The surface that this nanobody covered on PatD, a heterocyst frequency control protein from Cyanobacteriota, was mostly helical: the exposed face of one helix, flanked by part of another helix and its adjoining loop.

Target sequence: MILSEDRRQCYQELQRALEQLQRTAAQDNLDRAALAIEYTKVQQFFGNQIMKAESDELDASETPPEQSYLTEIHKQLRLLGTDVTFLQASRQPATAEARQTATIARLNTLIGYCGALLQKNSGSSGPAQIQN

Starting nanobody: EVQLVESGGGLVQTGDSLRLSCAASGSIYSEDVFAWFRQAPGKQRELVARVTNSDLTSYADFAKVRFTISRDTAKQTVYLQMSSLRPEDTAVYYCAVFDSDGDYWGQGTQVTVSS

This is the structural model for those sequences.
Amino acid sequence: MILSEDRRQCYQELQRALEQLQRTAAQDNLDRAALAIEYTKVQQFFGNQIMKAESDELDASETPPEQSYLTEIHKQLRLLGTDVTFLQASRQPATAEARQTATIARLNTLIGYCGALLQKNSGSSGPAQIQN
Amino acid sequence: EVQLVESGGGLVQTGDSLRLSCAASGSIYSEDVFAWFRQAPGKQRELVARVTNSDLTSYADFAKVRFTISRDTAKQTVYLQMSSLRPEDTAVYYCAVFDSDGDYWGQGTQVTVSS
């Protein structure tokens, strides 16, 4: 559905932060402190800038597709927090390495949700703006 | 459901190169992460390398110089190019795919490096 310019900028910023978090999660020697700090920033940004602004301001139209993505993003961010907590406490390398790999995959999914939202917001210009 | 079939294992000599392949079938998504793990006798399974859909890679310390992971999305195939093989690389090598809902593993391929 169509996003306001402010919400579009929020999802762009969320996507960039998730991409950074994924680079940290994929490091050959995982910096667990950096991972936790970066996750906390992502969660706070999402809560404060995306979820709070969305709360009660839906239009008279049907529930927009944005809410379906927000529900999934919220779920995946909560599960990501569980992954980060596990990795902070882990003492067994084999289970940590598998969880770290699953964490990278979860970050791919989250980045993809942001990408889908941003791509669908291009409807204001429409296909009719093809200048060729 | 994802199914993974490894191939390319075998007996080689110290210093040899070997390429492992992993053919994936079923529902593979662009967000999935492919990985190689290995398990030597009496040891825990350990990560060798992983690769994302955007070619972001990471490697265990023992693999950083000698091994390269890559994927061919068109063929749904993941490779592990191993060079300068050593006897301590002797293990069963497992291909794995991770998504946000779970992980899938192949049955493994044996690599044996003679001195």
């Amino acid at each position: 559905m169509i996003l306001s310019e402010d919400r579009r900028q929020c999802y762009q910023e969320l996507q960039r932060a998730l991409e950074q978090l994924q680079r940290t999660a994929a490091q050959d020697n995982l910096d667990r402190a950096a991972l936790a700090i970066e996750y906390t920033k992502v969660q706070q940004f999402f809560g404060n800038q995306i979820m709070k602004a969305e709360s009660d301001e839906l239009d008279a139209s049907e529930t927009p597709p944005e809410q379906s993505y927000l529900t999934e993003i919220h779920k995946q961010l909560r599960l990501l927090g569980t992954d980060v907590t596990f990795l902070q406490a882990s003492r067994q390398p084999a289970t940590a390495e598998a969880r770290q790999t699953a964490t990278i995959a979860r970050l791919n999914t989250l980045i993809g949700y942001c990408g889908a939202l941003l791509q669908k917001n291009s409807g204001s210009s429409g296909p009719a703006q093809i200048q060729n | 459901e994802v199914q993974l079939v490894e191939s390319g294992g075998g007996l080689v000599q110290t210093g040899d190169s070997l390429r492992l392949s992993c053919a994936a079938s079923g529902s593979i998504y662009s967000e999935d992460v492919f990985a190689w793990f290995r398990q030597a006798p009496g040891k825990q399974r350990e990560l060798v390398a992983r690769v994302t859909n955007s070619d972001l890679t990471s490697y265990a310390d023992f693999a950083k110089v000698r091994f390269t992971i890559s994927r061919d999305t068109a063929k749904q195939t993941v490779y592990l190019q191993m060079s300068s093989l050593r006897p301590e690389d002797t293990a069963v090598y497992y291909c794995a795919v991770f998504d946000s809902d779970g992980d899938y593993w192949g049955q493994g391929t044996q690599v044996t490096v003679s001195s």

Every structure and outcome here reflects how a computer model saw the interface, and nothing was measured at the bench. Numbering runs sequentially along each chain and follows no antibody scheme.

At the start, the binder lay along the target helix from E97 to T109, touching it with all three CDR loops and with framework residues F37 and L47. To one side, binder L56, S58, Y59 and K64 reached the target's Q22, A26 and D28. Each step mutated the incumbent, the best design up to that point.

## Step 1: F98V

F98V, in CDR3, greatly reduced predicted binding, and the starting design remained the incumbent. The phenylalanine had rested on target A98, T101 and A102, whereas the valine variant could not be placed reliably. Such small target side chains leave a shallow surface that a broad ring probably covers better than valine can.

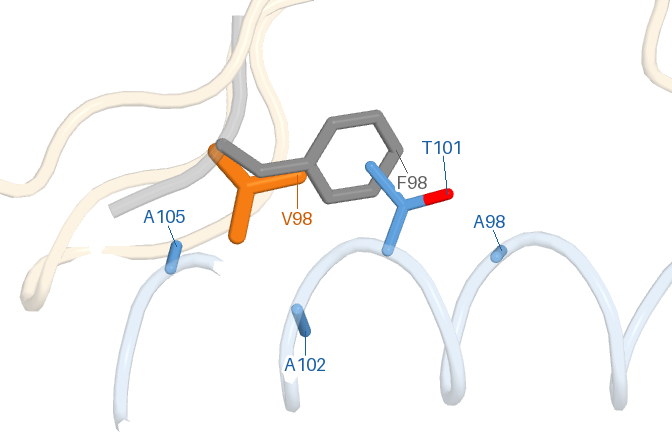
F98V laid onto the incumbent's pose, with the old side chain gray, the new one orange, and target A98, T101, A102 and A105 blue. Dashes in these pictures mark polar contacts in a single prediction; the text goes by what most predictions agree on, which may be fewer bonds.

## Step 2: T52I

With T52I in CDR2, predicted binding improved, and the variant became the incumbent. Threonine had only grazed target Q22, I104 and N108; isoleucine packed against I104, a hydrophobic pairing that plausibly explains the gain. Elsewhere, binder S100 gained contact with target T109, while binder L56 left target Q22 and A26, and binder Y59 lost its backbone hydrogen bond to target D28.

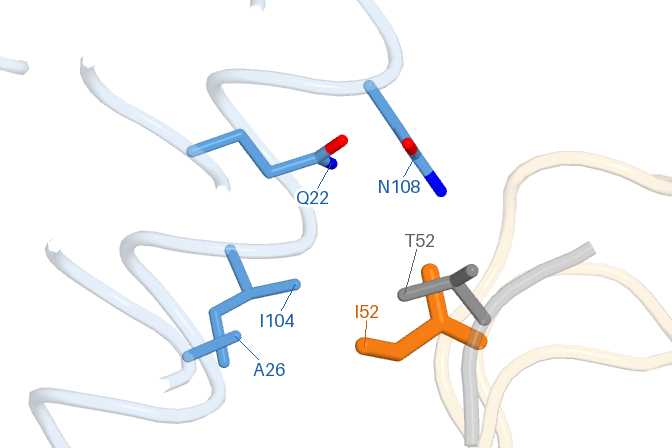
T52I beside target Q22, A26, I104 and N108.

## Step 3: D99T and S100A

The CDR3 pair D99T and S100A improved predicted binding, and both were carried forward. Binder position 99 still only brushed target A105. A100, like the serine, touched target T109 and hydrogen-bonded to R106 through its backbone, which needs no hydroxyl. Binder E31 regained its starting contact with target T109. These similar contacts neither explain the gain well nor single out one mutation.

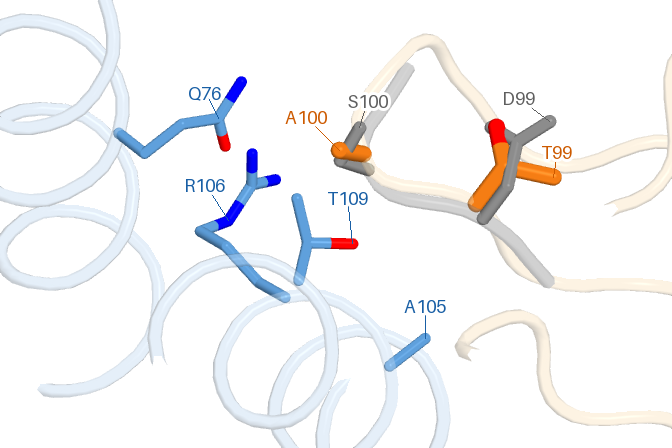
D99T and S100A near target Q76, A105, R106 and T109.

## Step 4: R50H and D103F

Combining R50H in CDR2 with D103F in CDR3 sharply reduced predicted binding, so neither was kept. Binder R50 had hydrogen-bonded to target Q100 and T101 and lain against T101 and I104, while binder D103 hardly reached target A102. The variant had no dependable pose. Losing arginine's reach is a likely cause, though the two effects were not separated.

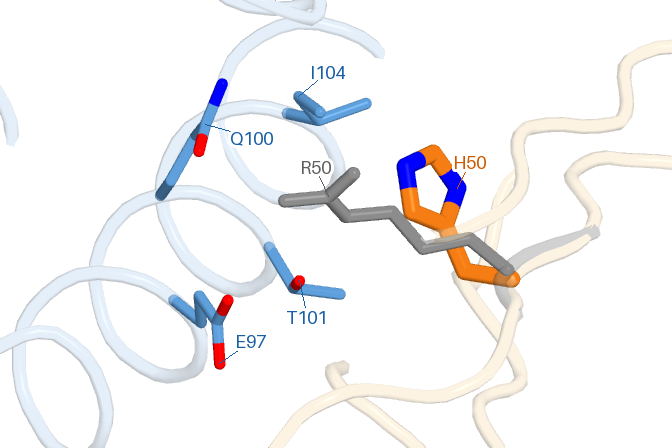
R50H overlaid on the incumbent's pose, with target E97, Q100, T101 and I104.

## Step 5: A35I

A35I, in CDR1, left predicted binding much reduced and was discarded. The alanine had sat just within reach of target T101, and with isoleucine no convincing complex emerged. A light contact need not mean spare room: the branched side chain may have crowded the helix or its own neighbours.

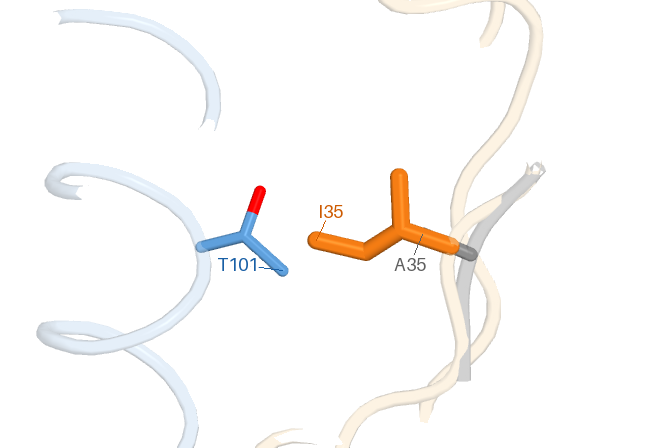
A35I superimposed on the incumbent's pose beside target T101.

## Step 6: S58N and T99M

After S58N in CDR2 and T99M in CDR3, predicted binding was greatly reduced, and the incumbent stood. Binder N58 formed a hydrogen bond to target D28, which serine had only skimmed, and binder M99 stayed at the fringe of target A105. The pose also shifted. A new hydrogen bond thus did not guarantee a gain, although which mutation did the harm was unclear.

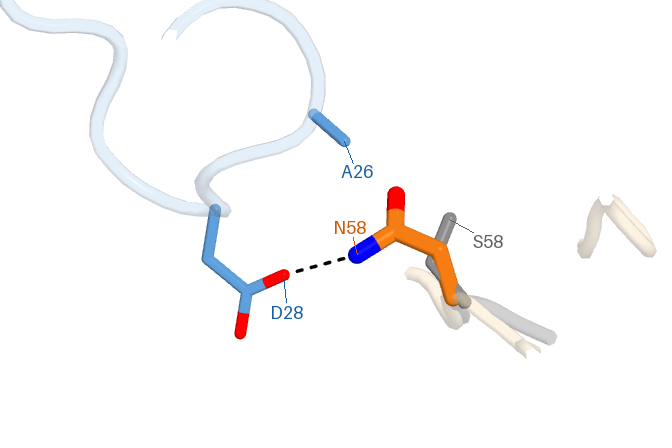
S58N near target A26 and D28.

## Step 7: E31L

The CDR1 mutation E31L left predicted binding essentially unchanged and was not adopted. Leucine preserved the packing and backbone hydrogen bond with target N108 but traded target T109 for I130, which binder Y29 ceased to pack against. The exchanges may have cancelled out, and the negative charge appeared dispensable.

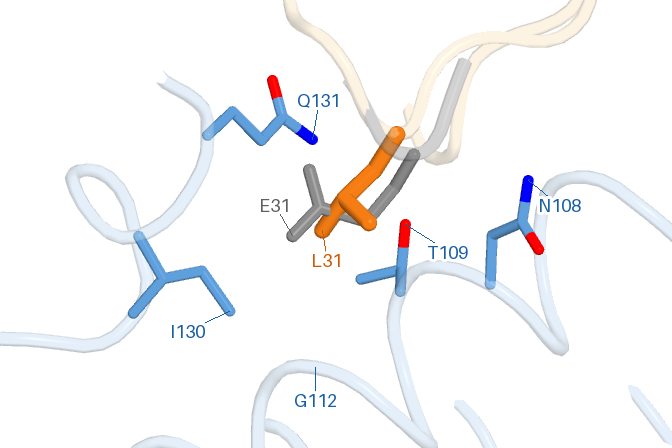
E31L among target N108, T109, I130 and Q131.

## Step 8: V33N and R50L

Together, V33N in CDR1 and R50L in CDR2 severely reduced predicted binding and were dropped. Binder V33 had nestled against target T101, I104 and A105, sharing the first two with binder R50. No reliable placement was found for the variant. Asparagine brought a polar amide to a largely nonpolar patch, and leucine could not supply arginine's hydrogen bonds; either might account for the loss.

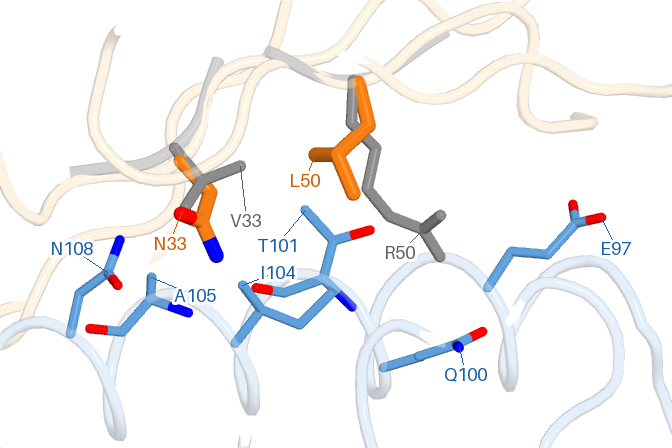
V33N and R50L laid onto the incumbent's pose, facing target Q100, T101, I104 and A105.

## Step 9: R50P and F98L

Pairing R50P with F98L reduced predicted binding heavily, leaving the incumbent in place. The replaced residues had between them covered target A98, Q100, T101, A102 and I104, and the variant's position was uncertain. Proline can distort a strand and leucine lacks a flat ring, so both were plausible causes.

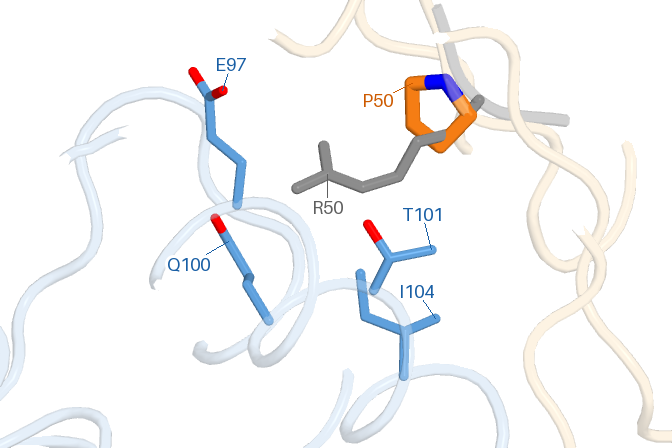
R50P on the incumbent's pose, with target E97, Q100, T101 and I104.

## Step 10: F98L

Made alone, F98L greatly reduced predicted binding and was rejected. The ring's packing on target A98, T101 and A102 gave way to a complex that could not be modelled with confidence. With valine and leucine both faring badly, hydrophobicity alone seemed insufficient here.

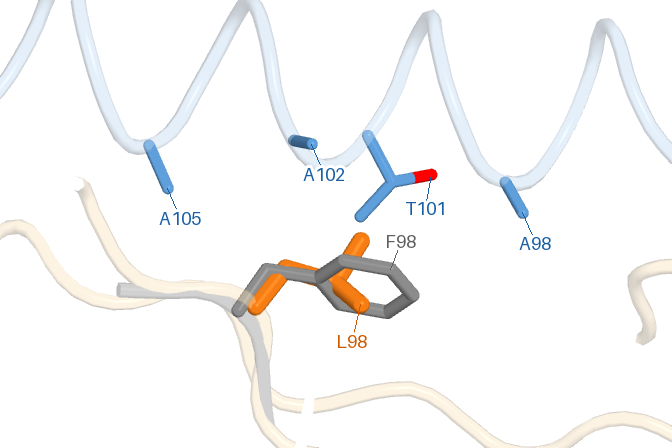
F98L overlaid on the incumbent's pose against target A98, T101, A102 and A105.

## Step 11: S30D and F98R

When S30D in CDR1 accompanied F98R, predicted binding was steeply reduced, and neither was retained. Binder S30 had scarcely met target N132, while binder F98 had covered the patch around target A102. The variant found no trustworthy pose. Arginine is large, but its charge probably suits that alanine-rich patch poorly; a contribution from S30D could not be excluded.

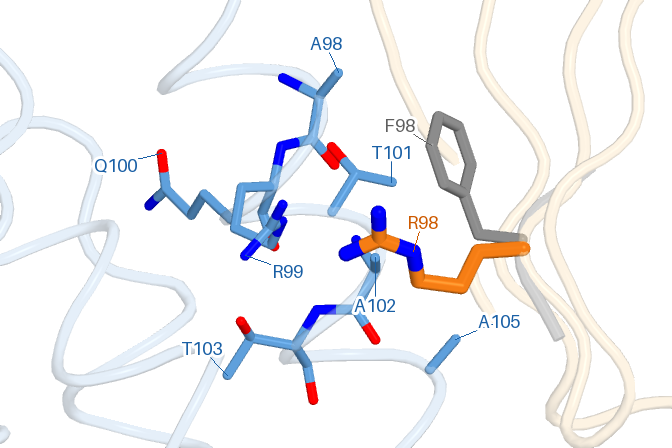
F98R laid onto the incumbent's pose near target A98, T101, A102 and A105.

## Step 12: I52T

The reversion I52T strongly reduced predicted binding, so isoleucine stayed. Packing against target I104 dwindled to glancing contact with I104 and N108, and binder Y29 lost its contacts with target I130 and Q131. This agreed with step 2 in suggesting that target I104 favors a nonpolar partner here.

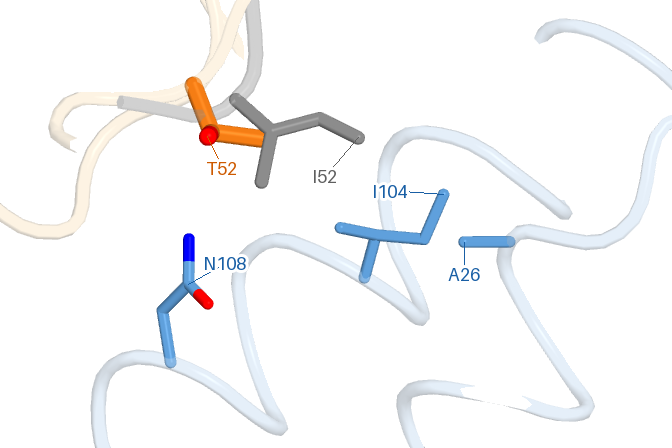
I52T beside target A26, I104 and N108.

## Step 13: V33M and R50A

With V33M and R50A, predicted binding was drastically reduced, and the incumbent held. Both original residues had pressed on target T101 and I104, and no credible pose remained without them. Methionine may have been too long for valine's niche, while alanine could not replace arginine's bonds to target Q100 and T101.

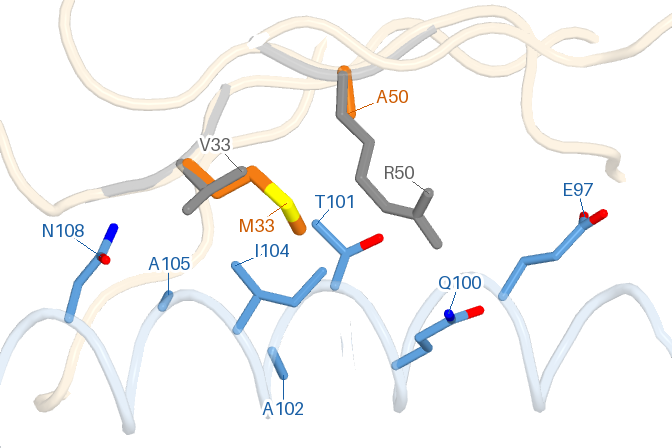
V33M and R50A superimposed on the incumbent's pose, with target Q100, T101, I104 and A105.

## Step 14: Y29S and E31N

Two CDR1 mutations, Y29S and E31N, improved predicted binding and gave a new incumbent. Binder Y29 had leaned on target I130 and Q131 and made a backbone hydrogen bond to N132; serine merely brushed I130. Binder N31 kept glutamate's backbone bond to target N108 and its packing on N108 and T109. The contacts do not explain the gain, but the tyrosine's hold on the target's tail was apparently expendable.

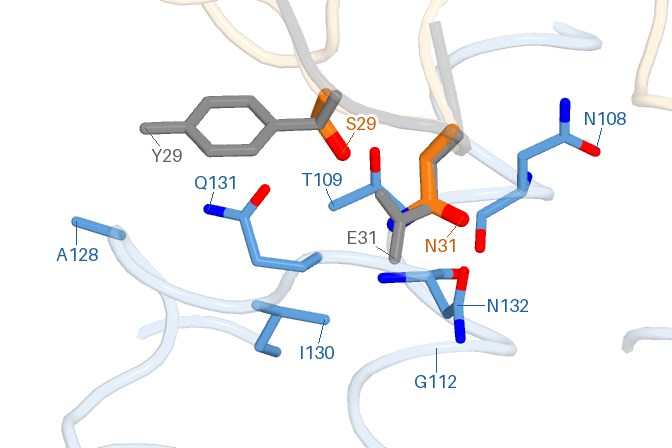
Y29S and E31N near target N108, T109, I130, Q131 and N132.

## Step 15: R50P

R50P by itself greatly reduced predicted binding and was set aside. Arginine had bonded to target Q100 and T101 and packed along T101 and I104; the proline variant could not be positioned reliably. This isolated position 50, though the cause could have been lost contacts, a strained backbone or both.

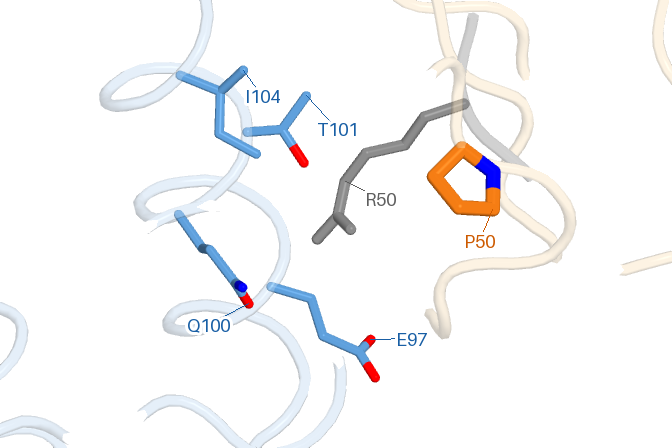
R50P overlaid on the incumbent's pose beside target E97, Q100, T101 and I104.

## Step 16: V33L and A100W

Introducing V33L and A100W sharply reduced predicted binding, and both were dropped. Binder V33 had fitted against target T101, I104 and A105, and binder A100 had met target R106 and T109. The modelling settled on no firm arrangement afterwards. Both mutations added bulk close to the helix, so either could have caused crowding.

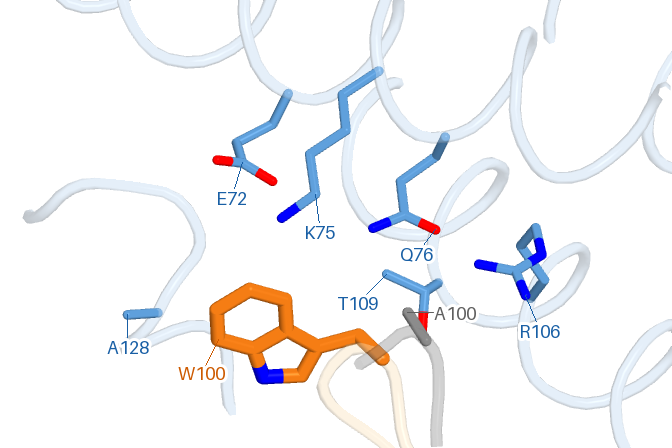
A100W laid onto the incumbent's pose among target K75, Q76, R106 and T109.

## Step 17: N31L and D103S

For N31L with D103S, predicted binding was much reduced, and the incumbent remained. Binder L31 kept its backbone bond and packing with target N108 but lost T109. Binder position 103 went from grazing target A102 to having no consistent contact. These small changes poorly explain so large a drop. Leucine had been tolerated in step 7, which casts suspicion on D103S, but that comparison was against glutamate and with binder Y29 present.

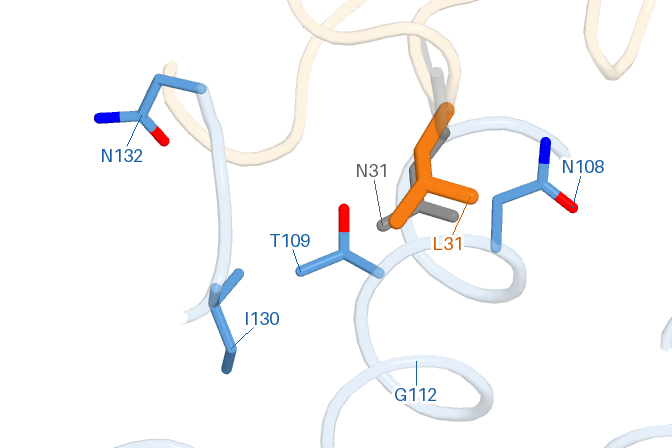
N31L near target N108, T109, I130 and N132.

## The resulting design

The best design came from step 14 and carried Y29S, E31N, T52I, D99T and S100A. Its predicted binding was greatly improved over the start, and its interface was modelled with confidence.

Final nanobody: EVQLVESGGGLVQTGDSLRLSCAASGSISSNDVFAWFRQAPGKQRELVARVINSDLTSYADFAKVRFTISRDTAKQTVYLQMSSLRPEDTAVYYCAVFTADGDYWGQGTQVTVSS

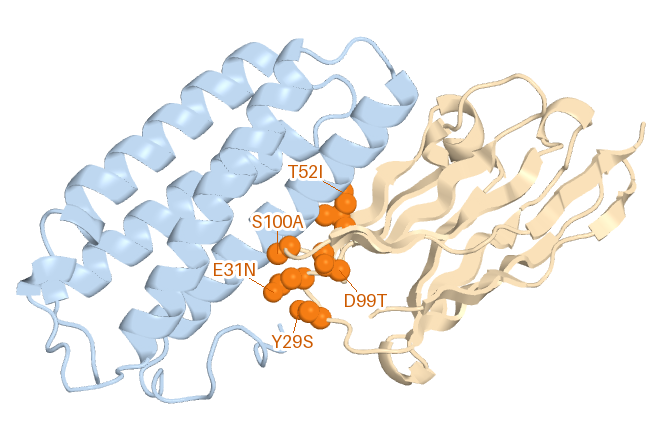
The whole final complex, with the target pale blue, the binder pale orange and side chains that differ from the start as orange spheres.

The predictions favor a binder that closely fits the target helix around T101 and I104. The clearest preferences are for phenylalanine at binder position 98, over target A98, T101 and A102; nonpolar isoleucine at 52, against target I104; and a small residue at 35. Arginine at 50, which both packs and hydrogen-bonds, and compact valine at 33 also appear favored, although only proline was tested alone at 50, and 33 was never changed alone.

Around this core, binder positions 31 and 100 made backbone hydrogen bonds to target N108 and R106 and accepted more than one side chain, with asparagine and alanine in the best design. Binder F37 and L47 met target E97, and binder K64 and D101 formed salt bridges with target D28 and K75, but these were never varied.

The predictions argue against smaller aliphatic residues at binder position 98, threonine at 52, added bulk at 35 and proline at 50. Less certainly, because the mutations came in pairs, they also disfavor other replacements of binder R50, changes to V33 or D103, and tryptophan at 100.